Q: The target is the phosphohistidine phosphatase SixA from Neptuniibacter.

Target sequence: MKIFVMRHGEAEFHASSDKSRQLTVRGRLQVETKAKSILCLLSEVDIILHSSYTRAKQTAEIMADTLKLKDVEELEHWTPDSDPRNAISSLEGVVDRTPLIVTHMPLISYVEALLCDGNMVSPAGFNCAEIVQIEAEWPAIGLGFNAIRF

Starting minibinder sequence: SYTLEGALERMLEKAKEQQKGEPTGKEVQRNYNFLLQMKDKDDPKYKEFKKITDELYAKYLKSENFKKEN

The two are predicted to dock like this:
Amino acid sequence: MKIFVMRHGEAEFHASSDKSRQLTVRGRLQVETKAKSILCLLSEVDIILHSSYTRAKQTAEIMADTLKLKDVEELEHWTPDSDPRNAISSLEGVVDRTPLIVTHMPLISYVEALLCDGNMVSPAGFNCAEIVQIEAEWPAIGLGFNAIRF
Amino acid sequence: SYTLEGALERMLEKAKEQQKGEPTGKEVQRNYNFLLQMKDKDDPKYKEFKKITDELYAKYLKSENFKKEN
């Protein structure tokens, strides 16, 4: 399977809660520009999944509009404080799909490291709206390969 | 298929392809990581995949890839 994992766009610093922080105007443009720049690579995506956080949901909605996708769902275990092992296990529910998952730092870096390296020794950072494509025959620790950043 | 058994079949085909060249340490480790997902170790496909993976590991230990990494 191919798995696309995305960090949300730039978000407002100030809000009533961290969970409710919204994308900035610049953050919305970042997400739209990203999707358009790699539209052909993202054409395989058939479902968009996102955390419960407003900035992740808003990022997913922009991606869905740009990709002309209607299948957009909220997924448990992809919040900033989630256990990356639980996030990876949740992908067993979509092994028949080509998902794009919108999530957060630091979780996204730990998920990439666990999938591809089998450990979290050297997780690499993500910029806002950055996407990694990972291949795996099964979504489990150490089974990821051919990771490509966009 | 979209099952763990279907994934085993794809991993087995990849392992046979890996035998045609020099395997990398990451390829061998990924194969062993997949073997850890399997509960039914009496499955003939599991046994075949394990046999090929053990052969790839032996080949890796004699390879230029191993010498460069160690």

A: All structures here are computed, so every effect on binding is a prediction and not a measurement.

Q: Are the binder substitutions Y2F and L4G likely to reinforce the interaction?

A: No, they likely undermine it. The binder's Tyr2, in the opening loop, rests against the target's Val95 and Asp96, while Leu4 in helix 1 meets the target's Trp138. The variant cannot be placed reliably. Glycine removes a hydrophobic side chain and may loosen the helix, though the lost tyrosine hydroxyl could also matter. The starting design remains the current lead.

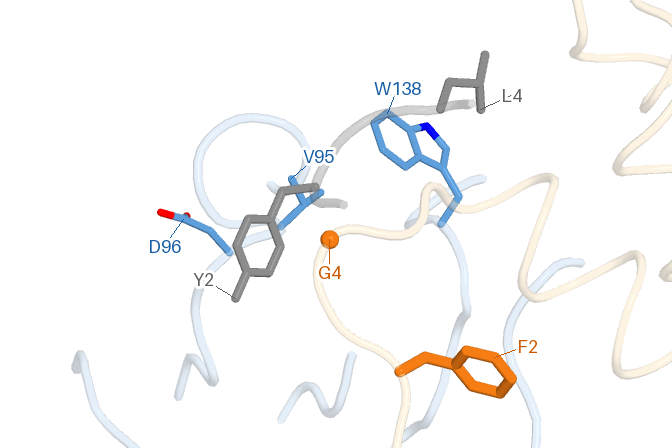
Y2F and L4G are overlaid on the earlier pose near target Val95, Asp96 and Trp138, with old side chains gray, new ones orange and target residues blue. The close-ups each come from a single predicted structure, whose polar contacts are dashed; the discussion ignores those that don't recur across predictions.

Q: Should E5K with Q37L bind worse than the current lead?

A: No, it is predicted to bind better, and both substitutions carry forward. In helix 2, Gln37 touches the target's Ala140. Leu37 also reaches the target's Trp138, although the binder's Phe34 loses that contact. Leucine plausibly suits this nonpolar patch. Position 5 makes no stable contact either way, but its charge reversal may contribute.

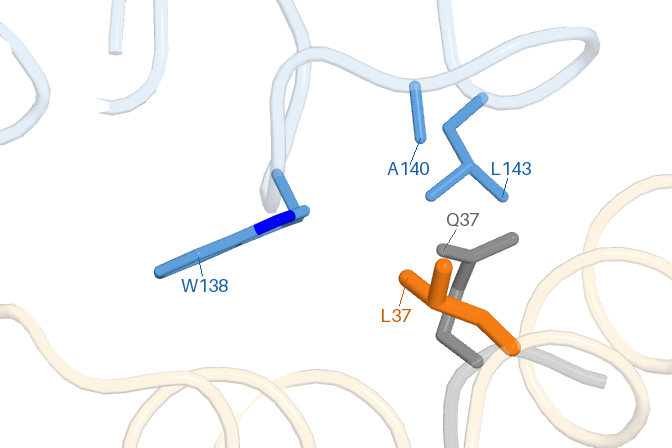
Q37L is shown with target Trp138, Ala140 and Leu143.

Q: How would you categorise T3I with F34W: affinity-enhancing, reducing or neutral?

A: Strongly affinity-reducing, by prediction. The binder's loop residue Thr3 only grazes target Trp138, and Phe34 in helix 2 lies against target Leu143. No dependable bound arrangement emerges for the variant. Tryptophan may be too bulky here.

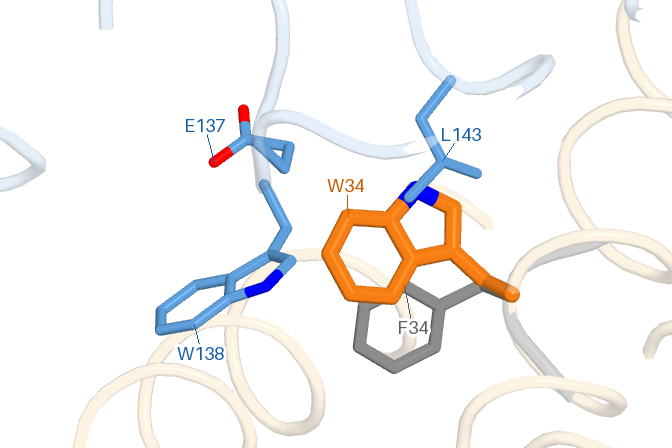
F34W is overlaid on the earlier pose near target Glu137, Trp138 and Leu143.

Q: Would T3I with F34Y hurt the binder's grip?

A: Yes, it is expected to weaken binding greatly, again leaving the placement uncertain. Tyrosine's hydroxyl may fit poorly beside target Leu143. However, this step and the previous one share T3I, so the larger rings cannot take the blame with certainty.

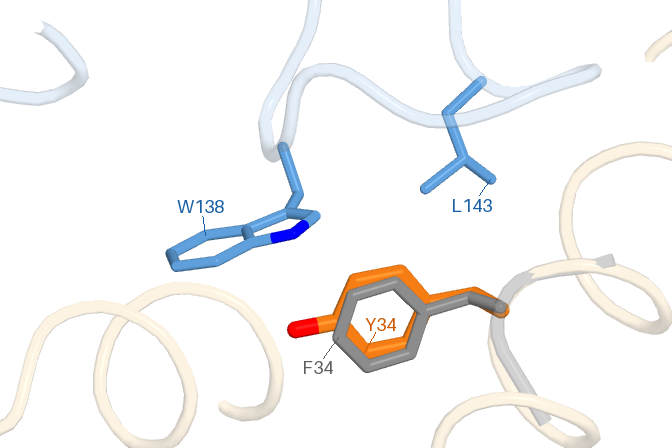
F34Y is shown with target Trp138 and Leu143.

Q: Is the interaction likely to be reinforced by Y2R and F34M?

A: Yes, likely reinforced, and this becomes the current lead. Like tyrosine, Arg2 lies against target Val95, but it also reaches target Met1 and hydrogen-bonds to the Val95 backbone, while its own backbone bonds to target Asp96. The flexible Met34 keeps the contact with target Leu143. Elsewhere, the binder's Ala7 gains packing against target Glu137 as Lys14 loses it, and Leu37 eases away from target Trp138. The new hydrogen bonds may anchor the loop, though neither substitution is tested alone.

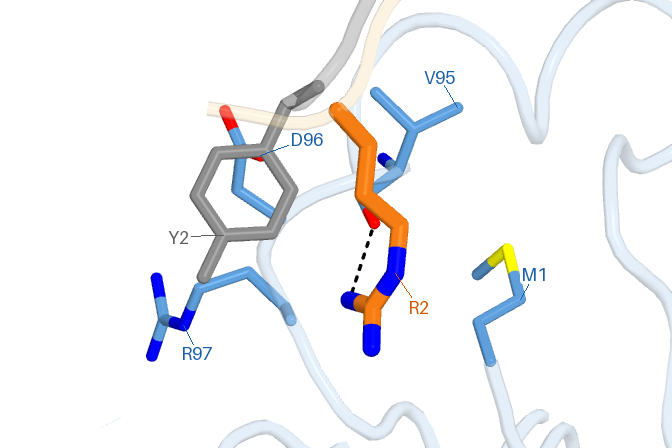
Y2R is shown with target Met1, Val95, Asp96 and Arg97.

Q: Should the K5E and L37E variant bind worse than that lead?

A: Yes, the prediction is worse. Position 5 still has no lasting contact. Leu37 lightly brushes the target's Trp138, Ala140 and Leu143, whereas Glu37 sits on Ala140 and brings a negative charge near target Glu92. Repulsion is a reasonable explanation.

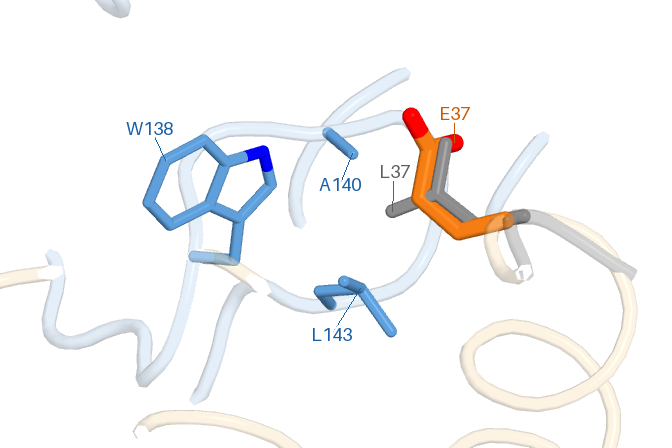
L37E is shown with target Trp138, Ala140 and Leu143.

Q: Which category fits K14I with R30P?

A: It is modelled as sharply affinity-reducing, with no trustworthy docked position. Lys14 in helix 1 forms a salt bridge with target Glu137, which isoleucine cannot do. Arg30 in helix 2 lies across the target's Leu143 and Phe145, and proline both removes that reach and may distort the helix.

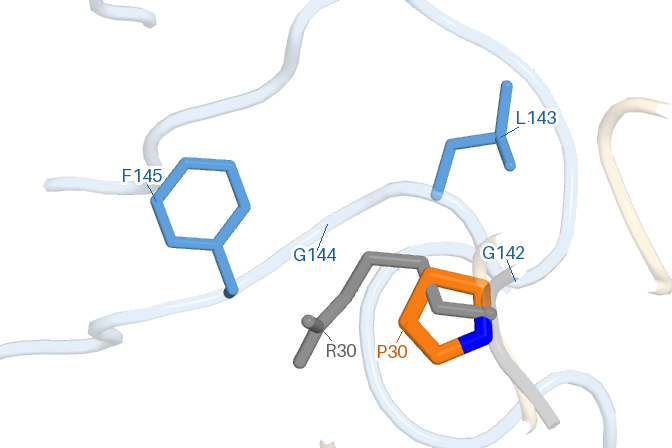
R30P is overlaid on the earlier pose near target Gly142, Leu143, Gly144 and Phe145.

Q: Would L4I with M34F loosen the binder's hold?

A: Yes, computed binding weakens. Ile4 still meets target Trp138, Phe34 still meets target Leu143, and the binder's Leu37 even regains its packing on Trp138. The contacts do not explain the decline.

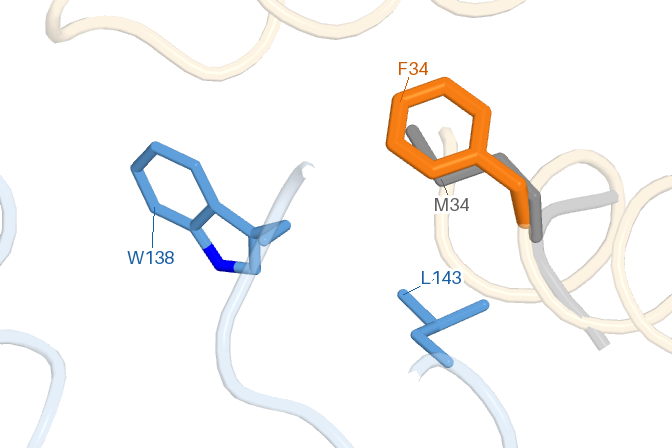
M34F is shown with target Trp138 and Leu143.

Q: Are L4V and K14R likely to strengthen the interaction?

A: No, they likely undermine it severely. Val4 keeps the contact with target Trp138, and Arg14 keeps the salt bridge to target Glu137, so no lost partner accounts for it. Valine, like isoleucine, branches close to the backbone and may suit helix 1 less well than leucine.

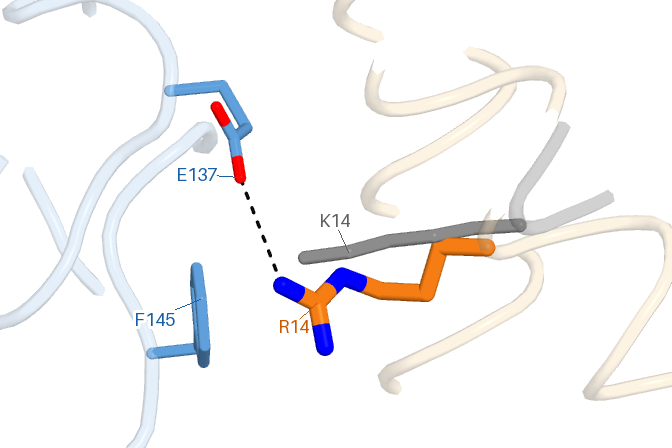
K14R is shown with target Glu137 and Phe145.

Q: Should K14M with M34V bind worse than the current lead?

A: Yes, it is predicted to be far worse. Met14 touches target Glu137 but cannot replace lysine's salt bridge. The shorter Val34 still contacts target Leu143, which the binder's Met11 now reaches too. The lost charge pairing and valine's weaker preference for helices may both count.

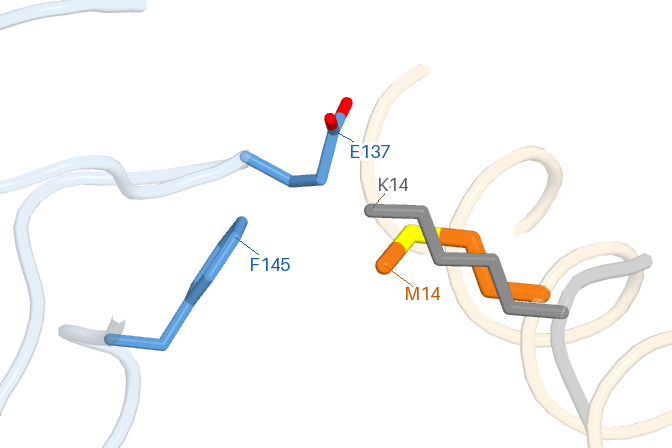
K14M is shown with target Glu137 and Phe145.

Q: Is M11V with R30K affinity-enhancing, reducing or neutral?

A: Markedly reducing, as modelled. Met11 in helix 1 rests on target Glu137, and Arg30 spans target Leu143 and Phe145. The variant has no convincing bound pose. Valine shortens the reach, while lysine keeps the charge but lacks arginine's flat end, so shape may matter at either site.

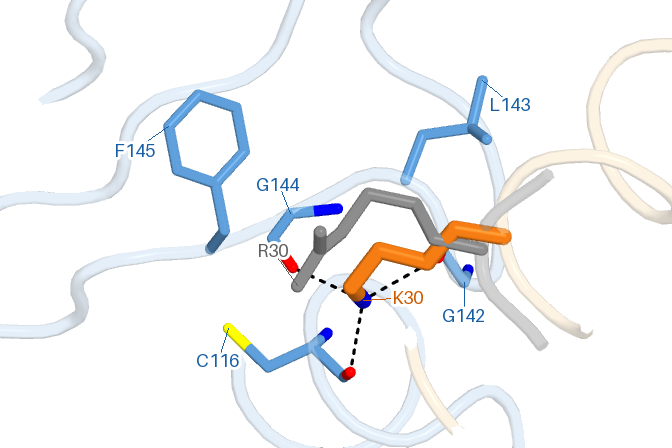
R30K is shown with target Cys116, Gly142, Leu143, Gly144 and Phe145.

Q: Would L4E with R10S hurt the grip?

A: Yes, a large loss is expected, and the binder's position becomes unclear. Glutamate puts a charge where Leu4 covers target Trp138. In the same helix, serine cannot reproduce the long side chain and salt bridge that Arg10 offers target Glu137. Either change could be costly.

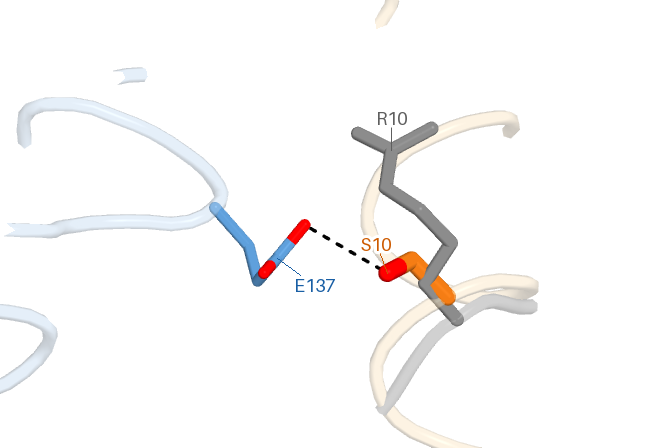
R10S is shown with target Glu137.

Q: Is the interaction likely to be reinforced by L36K and Y57E?

A: Yes, likely by a wide margin, and both join the current lead. Neither position 36 in helix 2 nor position 57 in helix 3 holds a steady target contact, before or after. The binder's Ser1 gains a hydrogen bond to target Asp96, but that hardly explains so large a change. Replacing hydrophobic side chains with charged ones might favor the binder's fold or its presentation to the target.

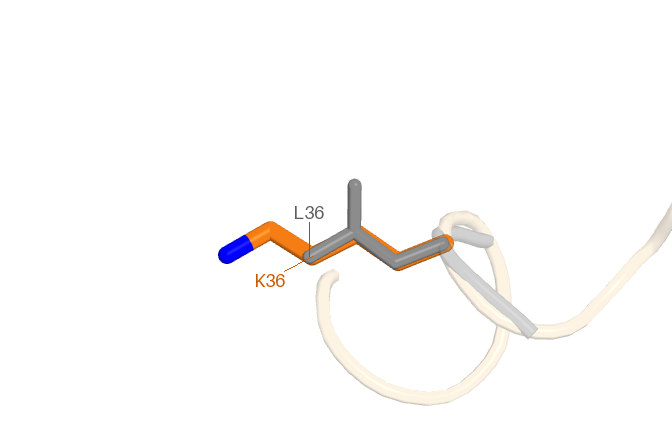
L36K is shown, with no target residue near enough to draw.

Q: Should A7V with R30K bind worse than this lead?

A: Yes, much worse by prediction. Ala7 in helix 1 fits against target Glu137 and Trp138, while Val7 retains only Glu137. Lys30 merely skims target Gly142, Leu143 and Phe145. The binder's Arg2 picks up contacts with Glu137 and Trp138, but its Ser1 and Arg10 lose hydrogen bonds and its Met11 leaves Glu137. Extra bulk at position 7, looser packing at 30, or both may shift the interface.

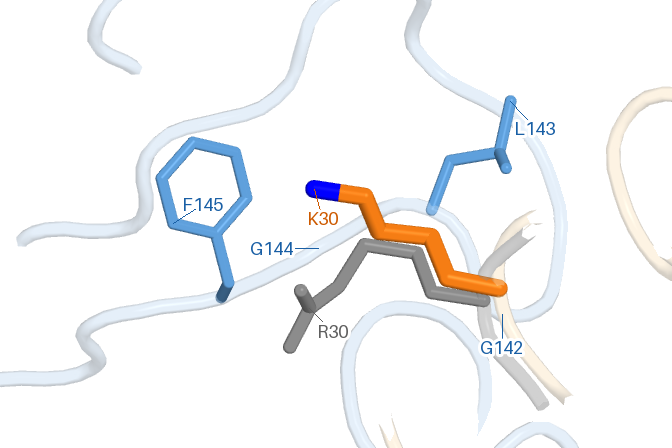
R30K is shown with target Gly142, Leu143, Gly144 and Phe145.

Q: How would you categorise R2N with A7I?

A: Predicted affinity falls steeply, and no reliable pose is found. Asparagine is probably too short to reproduce Arg2's contacts with target Met1 and Val95. Isoleucine may crowd the space where Ala7 meets target Glu137 and Trp138, consistent with the valine step.

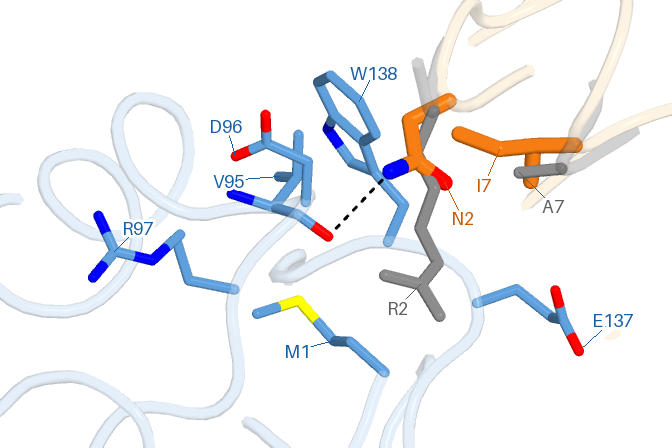
R2N and A7I are shown with target Met1, Val95, Asp96, Glu137 and Trp138.

Q: Would R10H with R30V weaken the binder's hold?

A: Yes, modelled binding is far weaker. His10 still touches target Glu137 but loses arginine's salt bridge and its hydrogen bond to that residue's backbone. Val30 keeps target Leu143 but misses Phe145. The binder's Lys26 now meets Phe145 and bonds to the backbones of target Cys116 and Gly144, while Ser1 loses its bond to target Asp96. The new contacts apparently do not make up for the losses.

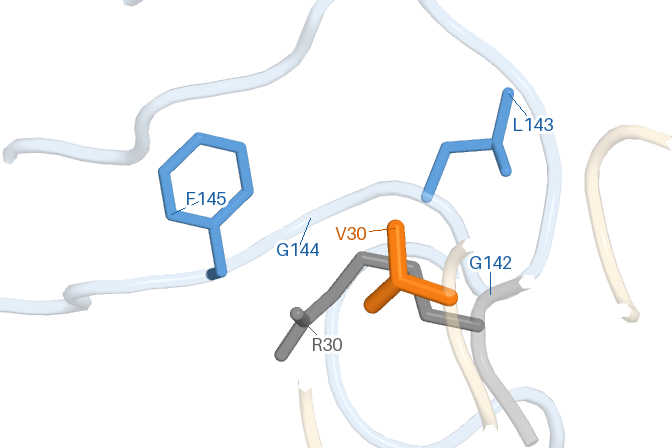
R30V is shown with target Gly142, Leu143, Gly144 and Phe145.

Q: Which design comes out best overall?

A: The one carrying Y2R, E5K, F34M, L36K, Q37L and Y57E. It is predicted to bind far better than the start, and its interface is modelled with confidence.

Final sequence: SRTLKGALERMLEKAKEQQKGEPTGKEVQRNYNMLKLMKDKDDPKYKEFKKITDELEAKYLKSENFKKEN

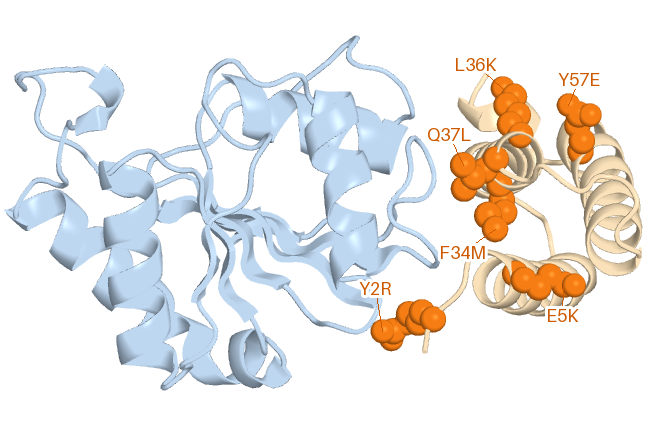
The final complex shows the target in pale blue and the binder in pale orange, with side chains that differ from the start as orange spheres.

Q: What does this target want from a binder?

A: The predictions favor a binder that grips the target's loops with both charge pairing and nonpolar packing. Because the substitutions come in pairs, the preferences at single positions are inferences.

In helix 1, they favor Arg10 and Lys14 as positive partners for target Glu137, with Met11 alongside, and Leu4 and a small Ala7 against target Trp138. In helix 2, a long Arg30 covers target Leu143 and Phe145, Asn33 bonds to the backbone of target Gly142, and the nonpolar Met34 and Leu37 meet target Leu143 and Ala140. In the opening loop, Ser1 and Arg2 supply hydrogen bonds to the target's Val95 and Asp96 segment. Away from the interface, the binder's charged Lys36 and Glu57 are favored together.

The predictions disfavor variants that replace Leu4, enlarge Ala7, give up the salt bridges to target Glu137, shorten Arg30 or put a negative charge at position 37. Even swaps between lysine and arginine at positions 14 and 30 appear only in much poorer variants, so keeping the charge may not be enough without the shape.